Q: What surface does the binder cover on this target, a bacterial polymerase nucleotidyl transferase domain-containing protein?

The target sequence is: MEGLEKVVQELRVNSIEGEIWIDGSFVTEKMNPEDVDLVLRIAAQFYENATQTRREAVNWLASNLRNTHLCHSYYFMEWPEDHTNYWVGQYMYNYWMRQFGFSRSNEMKGIPVVVL

The starting 93-residue minibinder is: MSDYLLSLITLFQMFAHKHPDDEEVREEAQNFIEEVFKFLEDEDEREQIRELAKDMLRLADEEGDEEFAELVKQFIRKYAKDTDDYELYLLLQ

Backbone model:
């Protein structure tokens, strides 16, 4: 949890706009829940119009944060319906929704979301 | 930055998530993003997209990930059509 809080704080300090989806598989039968999965949902236009500093903060999520923040972190982008890349954004949304919105037994579950 | 490069970036994030135990995939995802940043001021975006798509297809083949390979091919078809890039169509073979 401390690593996740550091990730959220880093994104907020850099004024990143979007949603952080969190996979709630923290607890195991063992005493030590290991890693948090998170994905940042952002508009492609935000990334494209962002300052270099902001783009670097988003891209930093793609670096290996497992050892420093105990996070497996990713991001995906969305485009408006009338954009040539709309199909890419829809594909990504469906992929990440499938990964985060279902339990190990394939039951639908809520997704914890931090709004930035 | 071109929306097509952004498409490749977001595709690679999915690929990295599909193969979380493969350090080569995660390293290539990081290298991919760093290469895009390195060439932000580069005017030869078309060649960059071709090389990155080629690398993504190679990695998909090495992982045996036919689903991701097909996704990359869908991108190639769309982009090549949008830009009349005949060389890019050759990657479909």
């Amino acid at each position: 949890m401390e690593g996740l809080e550091k990730v959220v704080q880093e994104l907020r300090v850099n004024s990143i706009e979007g949603e952080i989806w969190i996979d709630g598989s923290f607890v195991t039968e063992k005493m030590n829940p290991e890693d948090v999965d998170l994905v940042l949902r952002i508009a492609a236009q935000f990334y494209e119009n962002a300052t270099q500093t902001r783009r670097e903060a988003v891209n930093w999520l793609a670096s290996n944060l497992r050892n420093t923040h105990l996070c497996h972190s990713y991001y995906f982008m969305e485009w408006p319906e009338d954009h040539t890349n709309y199909w890419v954004g829809q594909y990504m949304y469906n992929y990440w929704m499938r990964q985060f919105g279902f339990s190990r037994s394939n039951e639908m579950k809520g997704i914890p979301v931090v709004v930035l | 930055m071109s929306d097509y490069l952004l498409s490749l970036i977001t595709l690679f994030q999915m690929f990295a998530h599909k193969h979380p135990d493969d350090e080569e995939v995660r390293e290539e995802a990081q290298n991919f993003i760093e290469e895009v940043f390195k060439f932000l001021e580069d005017e030869d975006e078309r060649e960059q997209i071709r090389e990155l798509a080629k690398d993504m297809l190679r990695l998909a083949d090495e992982e045996g990930d036919e689903e991701f390979a097909e996704l990359v091919k869908q991108f190639i078809r769309k982009y090549a059509k949008d830009t009349d890039d005949y060389e890019l169509y050759l990657l479909l073979q």

A: It covers a largely aromatic surface. The binder's helix 1 lies across the target's strand residues Y74, Y75 and M77 and helical residues V88, Y91, M92 and Y95. Helix 2 reaches the target's N59 to N64 stretch, and helix 4 meets its T84, W87 and Y91. All structures and outcomes here are computed predictions, unconfirmed by experiment. Each design is compared with the template, the best design so far.

Q: What does M14W do in the binder's helix 1?

A: It is predicted to impair binding severely. Tryptophan touches the same target residues as methionine, Y91, M92 and Y95, so its size brings no new partner. The rigid ring may fit poorly where a flexible chain can adapt. The starting design remains the template.

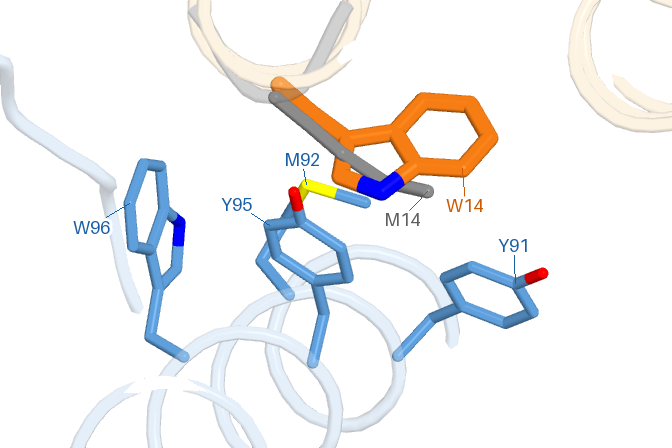
M14W beside target Y91, M92, Y95 and W96, with the old side chain gray, the new one orange and target residues blue. The close-ups each come from a single predicted structure, whose polar contacts are dashed; some don't hold up in repeat predictions, and the text doesn't count them.

Q: And Q30Y, in helix 2?

A: This mutation is expected to enhance affinity, and it enters the template. Glutamine rests against the target's S63, while tyrosine reaches A62 as well. A broad ring plausibly covers these small loop residues more fully.

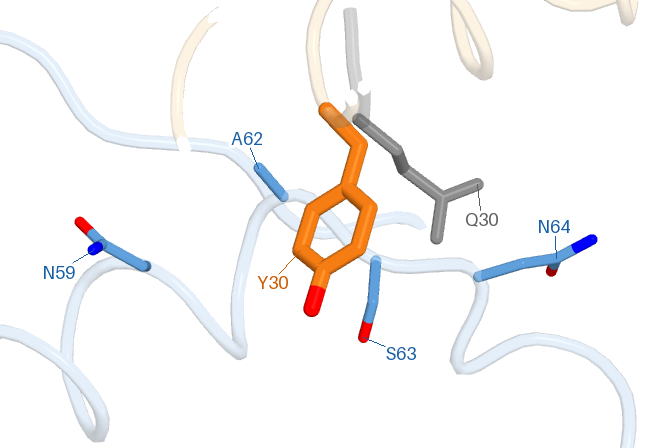
Q30Y with target N59, A62, S63 and N64.

Q: How does M14P fare?

A: It is predicted to impair binding and is dropped. Proline keeps the target's M92 and Y95 but loses Y91, and the binder's K18 leaves Y95, although positions 10 and 11 gain contacts. Proline is short and lacks the backbone NH that a helix uses, so both reach and helix shape may suffer.

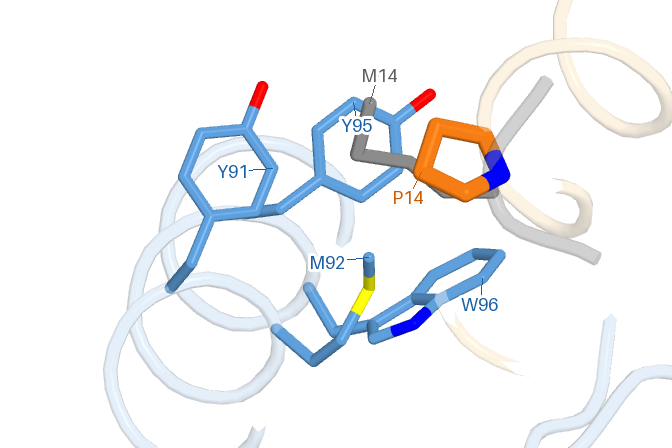
M14P with target Y91, M92, Y95 and W96.

Q: What about L11F, also in helix 1?

A: Binding is predicted to improve, so F11 joins Y30 in the template. Leucine touches the target's M92, and phenylalanine adds V88. Both partners are nonpolar, and the larger ring probably fills the space beside them better.

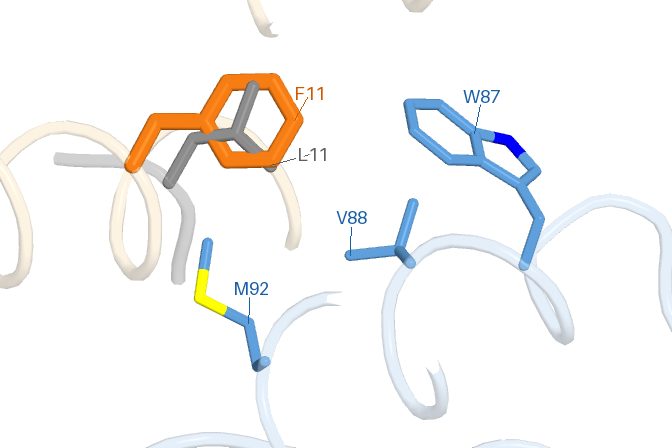
L11F with target W87, V88 and M92.

Q: What happens with Q13N?

A: It is expected to reduce affinity and is not kept. Asparagine preserves the hydrogen bond to the backbone of the target's Y75 and the packing against Y74 and Y75, but no longer reaches A62. Glutamine's extra carbon seems to let it span strand and loop, though contacts elsewhere shift too.

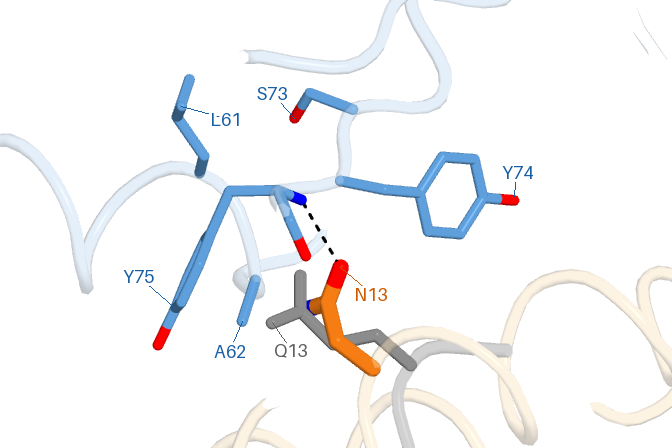
Q13N with target L61, A62, S73, Y74 and Y75.

Q: What of L40A+L71F, in helices 2 and 4?

A: The pair is predicted to impair binding sharply and is discarded. L40 only grazes the target's Y47, and alanine makes no lasting contact. F71 meets the target's W87 and Y91, as leucine does. The binder's M1 also loses target Y47, E48 and R55. This design alone cannot tell which mutation is responsible.

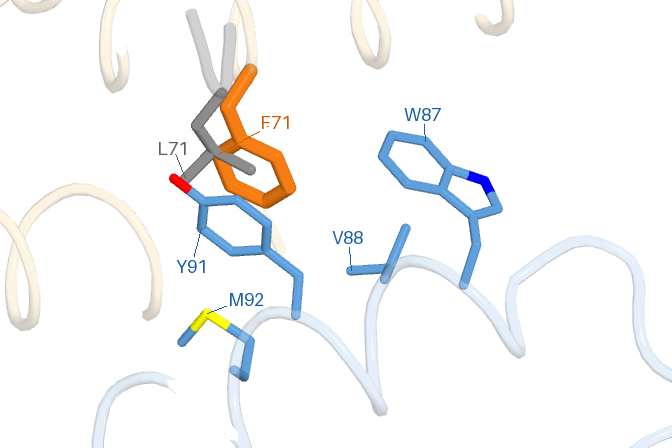
L71F with target W87, V88, Y91 and M92.

Q: And F37L, in helix 2?

A: Predicted binding is essentially unchanged, so the template keeps F37. Either side chain lies against the target's N59, which suggests that this contact does not need an aromatic ring.

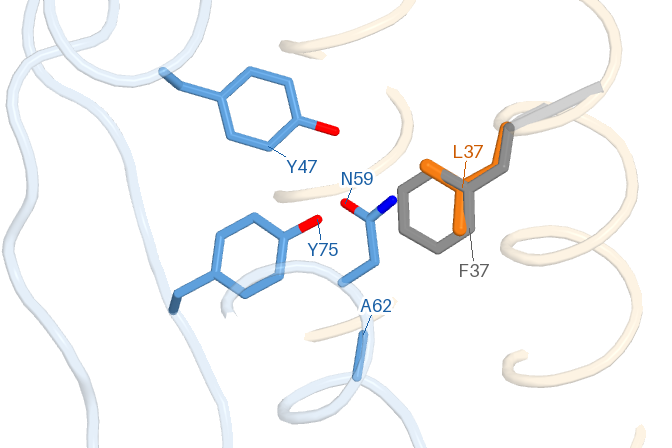
F37L with target Y47, N59, A62 and Y75.

Q: How does R26I+F37K turn out?

A: Affinity is expected to stay about level, and neither mutation is adopted. R26 touches the target's H72 and hydrogen-bonds to Y74; isoleucine trades these for contact with R66. Lysine at 37 keeps the target's N59, adds A62 and hydrogen-bonds to the backbone of both. A gain may offset a loss, or both changes may matter little.

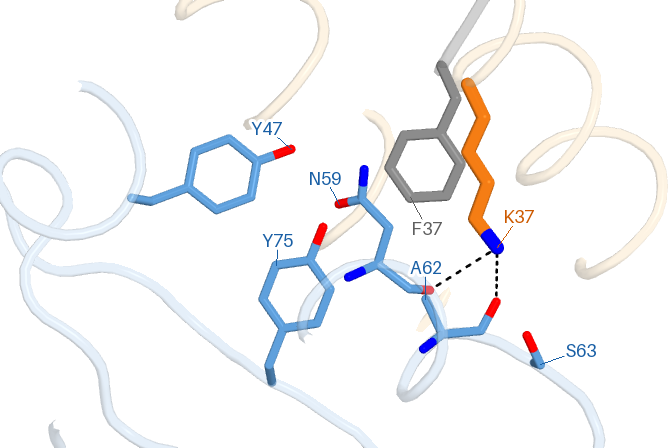
F37K with target Y47, N59, A62, S63 and Y75.

Q: What does L40R do?

A: It is predicted to impair binding, so leucine stays. Arginine finds no stable partner in place of leucine's faint contact with the target's Y47. As in the design containing L40A, the binder's M1 loses target Y47, E48 and R55. L40 may help position the binder's N-terminus, but its own contacts explain little.

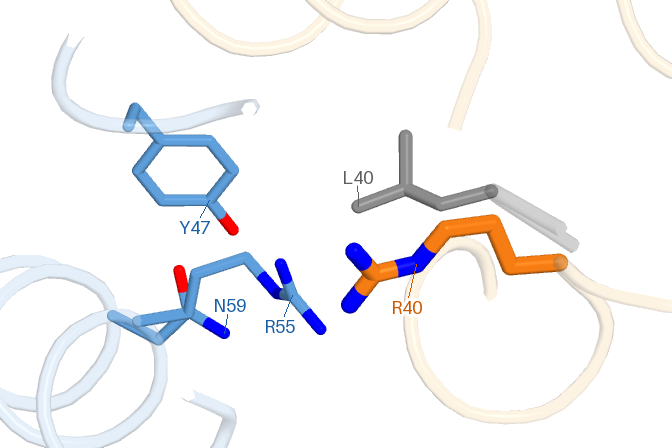
L40R with target Y47, R55 and N59.

Q: And L71I?

A: No appreciable change in affinity is expected, and the template stands. Isoleucine keeps leucine's contacts with the target's W87 and Y91, while the binder's F11 picks up W87. An aliphatic side chain of equal size appears to suit these rings equally well.

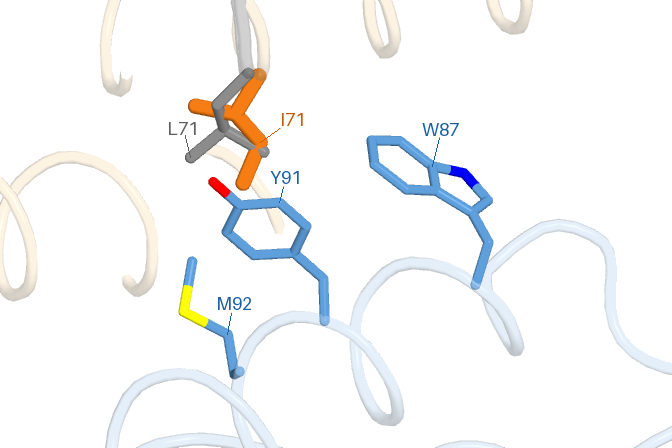
L71I with target W87, Y91 and M92.

Q: What about L71F by itself?

A: It is expected to reduce affinity greatly and is set aside. Phenylalanine retains the target's W87 and Y91 and even adds M92, but the binder's S7 loses a hydrogen bond to target N85. The ring may crowd the site and shift helix 1. This mutation could account for the result of L40A+L71F, although that does not show L40A to be harmless.

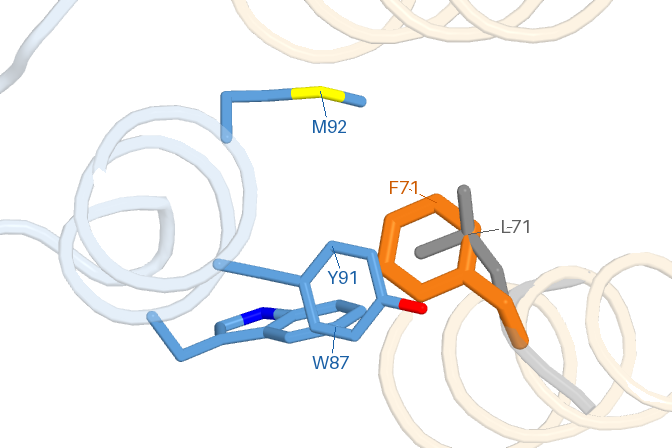
L71F alone, with target W87, Y91 and M92.

Q: How does L71H compare with the template?

A: Binding is predicted to be severely impaired, so L71 remains. Histidine hydrogen-bonds to the target's Y91 but gives up W87, and the binder's M1 again loses its contacts. With phenylalanine also faring badly, the likely lesson is that a flat ring, polar or not, fits here less well than an aliphatic group.

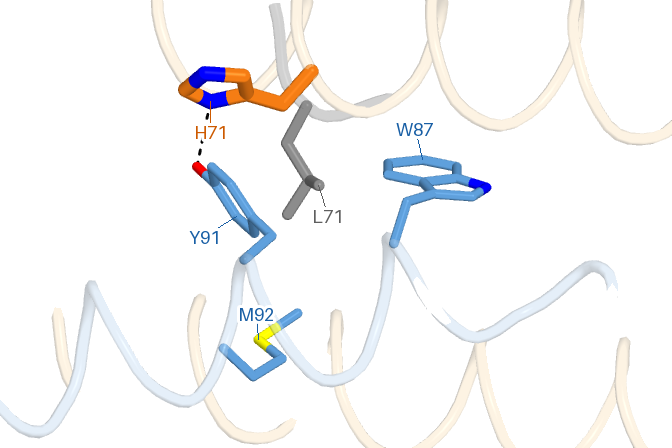
L71H with target W87, Y91 and M92.

Q: What comes of T10I+L71V?

A: Together they are predicted to improve binding, and both enter the template. T10 touches the target's F76 and M92; isoleucine keeps these and adds Y75, M77 and W79, a hydrophobic cluster suited to a nonpolar side chain. Valine maintains target W87 and Y91. The binder's F11 gains target W87 and its E67 gains Y95, while its D3 loses W79. The broader packing at position 10 is a plausible cause, but neither mutation is isolated.

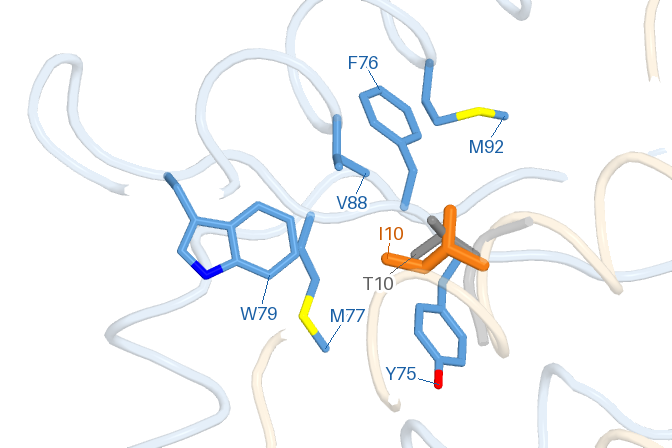
T10I with target Y75, F76, M77, W79, V88 and M92.

Q: And Y30E+Q74M?

A: This design is expected to reduce affinity drastically and is rejected. In the template, Y30 covers the target's A62, S63 and N64, and Q74 lies against its W87. The binder now adopts a different pose, with neither new residue holding a contact. Replacing the ring with a charge may remove an anchor, but Q74M could contribute too.

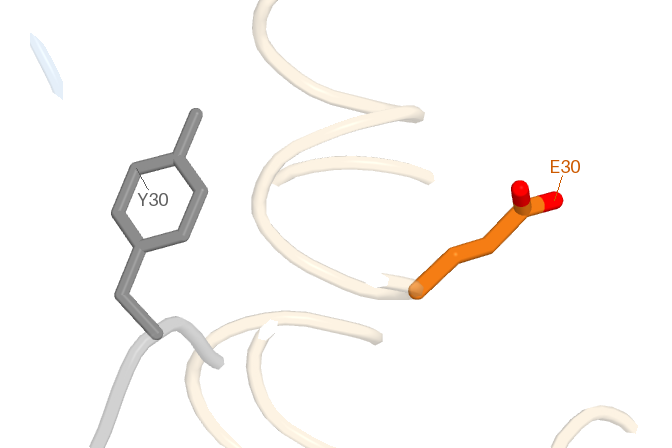
Y30E, with the old binder overlaid on the new pose and no target residue near enough to draw.

Q: What is the effect of S7N+R26K?

A: It is predicted to impair binding, leaving the template as it is. Asparagine keeps serine's contact with the target's V88 and hydrogen-bonds to N85, but the binder's D3 loses its own bond to N85 and its packing against H83. Lysine gives up arginine's contacts with target H72 and Y74 and sits near the positively charged R66. Repulsion there could hurt, though the two effects cannot be separated.

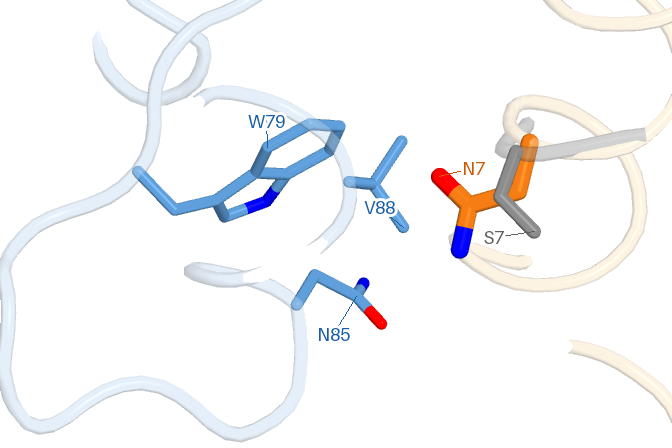
S7N with target W79, N85 and V88.

Q: What about I9L+F37M?

A: Affinity is expected to be much reduced, and the pair is not retained. Leucine meets the target's Y75, which I9 only brushes, and methionine adds A62 to the contact with N59. Meanwhile the binder's I10 loses target Y75, its Y30 loses A62 and its Y4 loses T84. The new side chains may displace useful neighbours, but the contacts do not clearly explain so large a drop or assign it to either mutation.

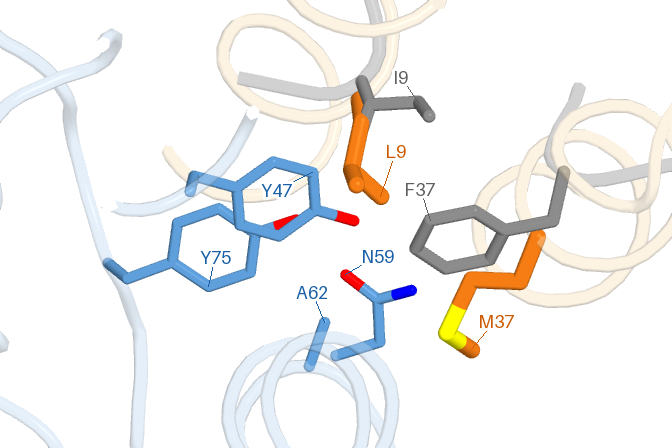
F37M and I9L with target Y47, N59, A62 and Y75.

Q: And R26H+F75M?

A: The combination is predicted to impair binding heavily and is not carried forward. The pose changes: H26 lacks arginine's contacts with the target's H72 and Y74, and M75 lacks phenylalanine's contact with its W87. Weakening helices 2 and 4 together may unseat the binder, with each mutation's share unknown.

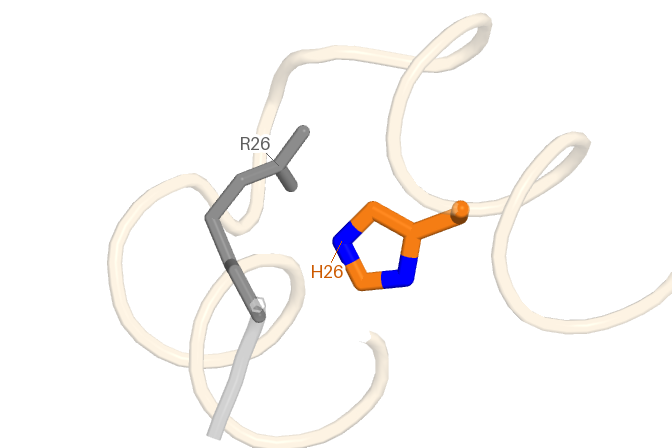
R26H, with the old binder overlaid on the new pose and no target residue near enough to draw.

Q: Which design is best overall?

A: The one carrying T10I+L11F+Q30Y+L71V. It is predicted to improve binding greatly over the start, and its interface is modelled with confidence.

Its sequence is: MSDYLLSLIIFFQMFAHKHPDDEEVREEAYNFIEEVFKFLEDEDEREQIRELAKDMLRLADEEGDEEFAEVVKQFIRKYAKDTDDYELYLLLQ

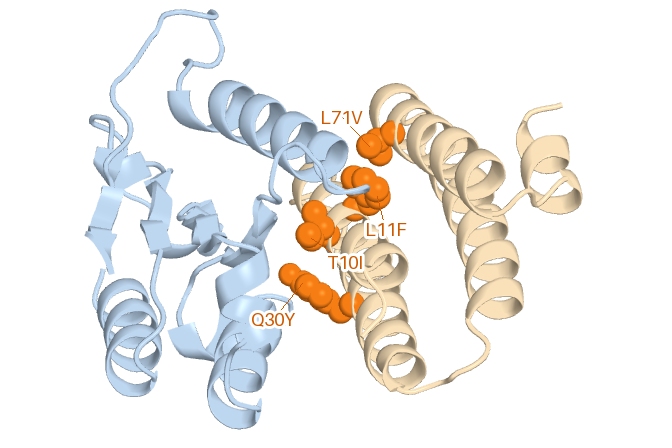
The final complex, with the target pale blue, the binder pale orange and side chains that differ from the start as orange spheres.

Q: What does this target want from a binder?

A: The predictions favor a well-fitted hydrophobic face on helix 1: isoleucine at 10 against the target's Y75 to W79 segment, phenylalanine at 11 against V88 and M92, and flexible methionine at 14 against Y91, M92 and Y95. Glutamine at 13 spans the target's A62 and Y75 while bonding to the latter's backbone. In helix 2, they favor tyrosine at 30 over the target's A62 to N64 loop. In helix 4, position 71 suits a branched aliphatic residue against the target's W87 and Y91. Support for I10 and V71 comes only as a pair.

The binder's R26, Q74 and F75 are sensible to keep, though the evidence comes from paired mutations. Its H17 also lies among the target's Y74, Y95 and W96, but is never varied. Position 37 tolerates leucine.

The predictions argue against tryptophan or proline at 14, asparagine at 13, arginine at 40, and phenylalanine or histidine at 71. They favor side chains that fit the available space, since an added contact or hydrogen bond can come at a cost elsewhere in the interface.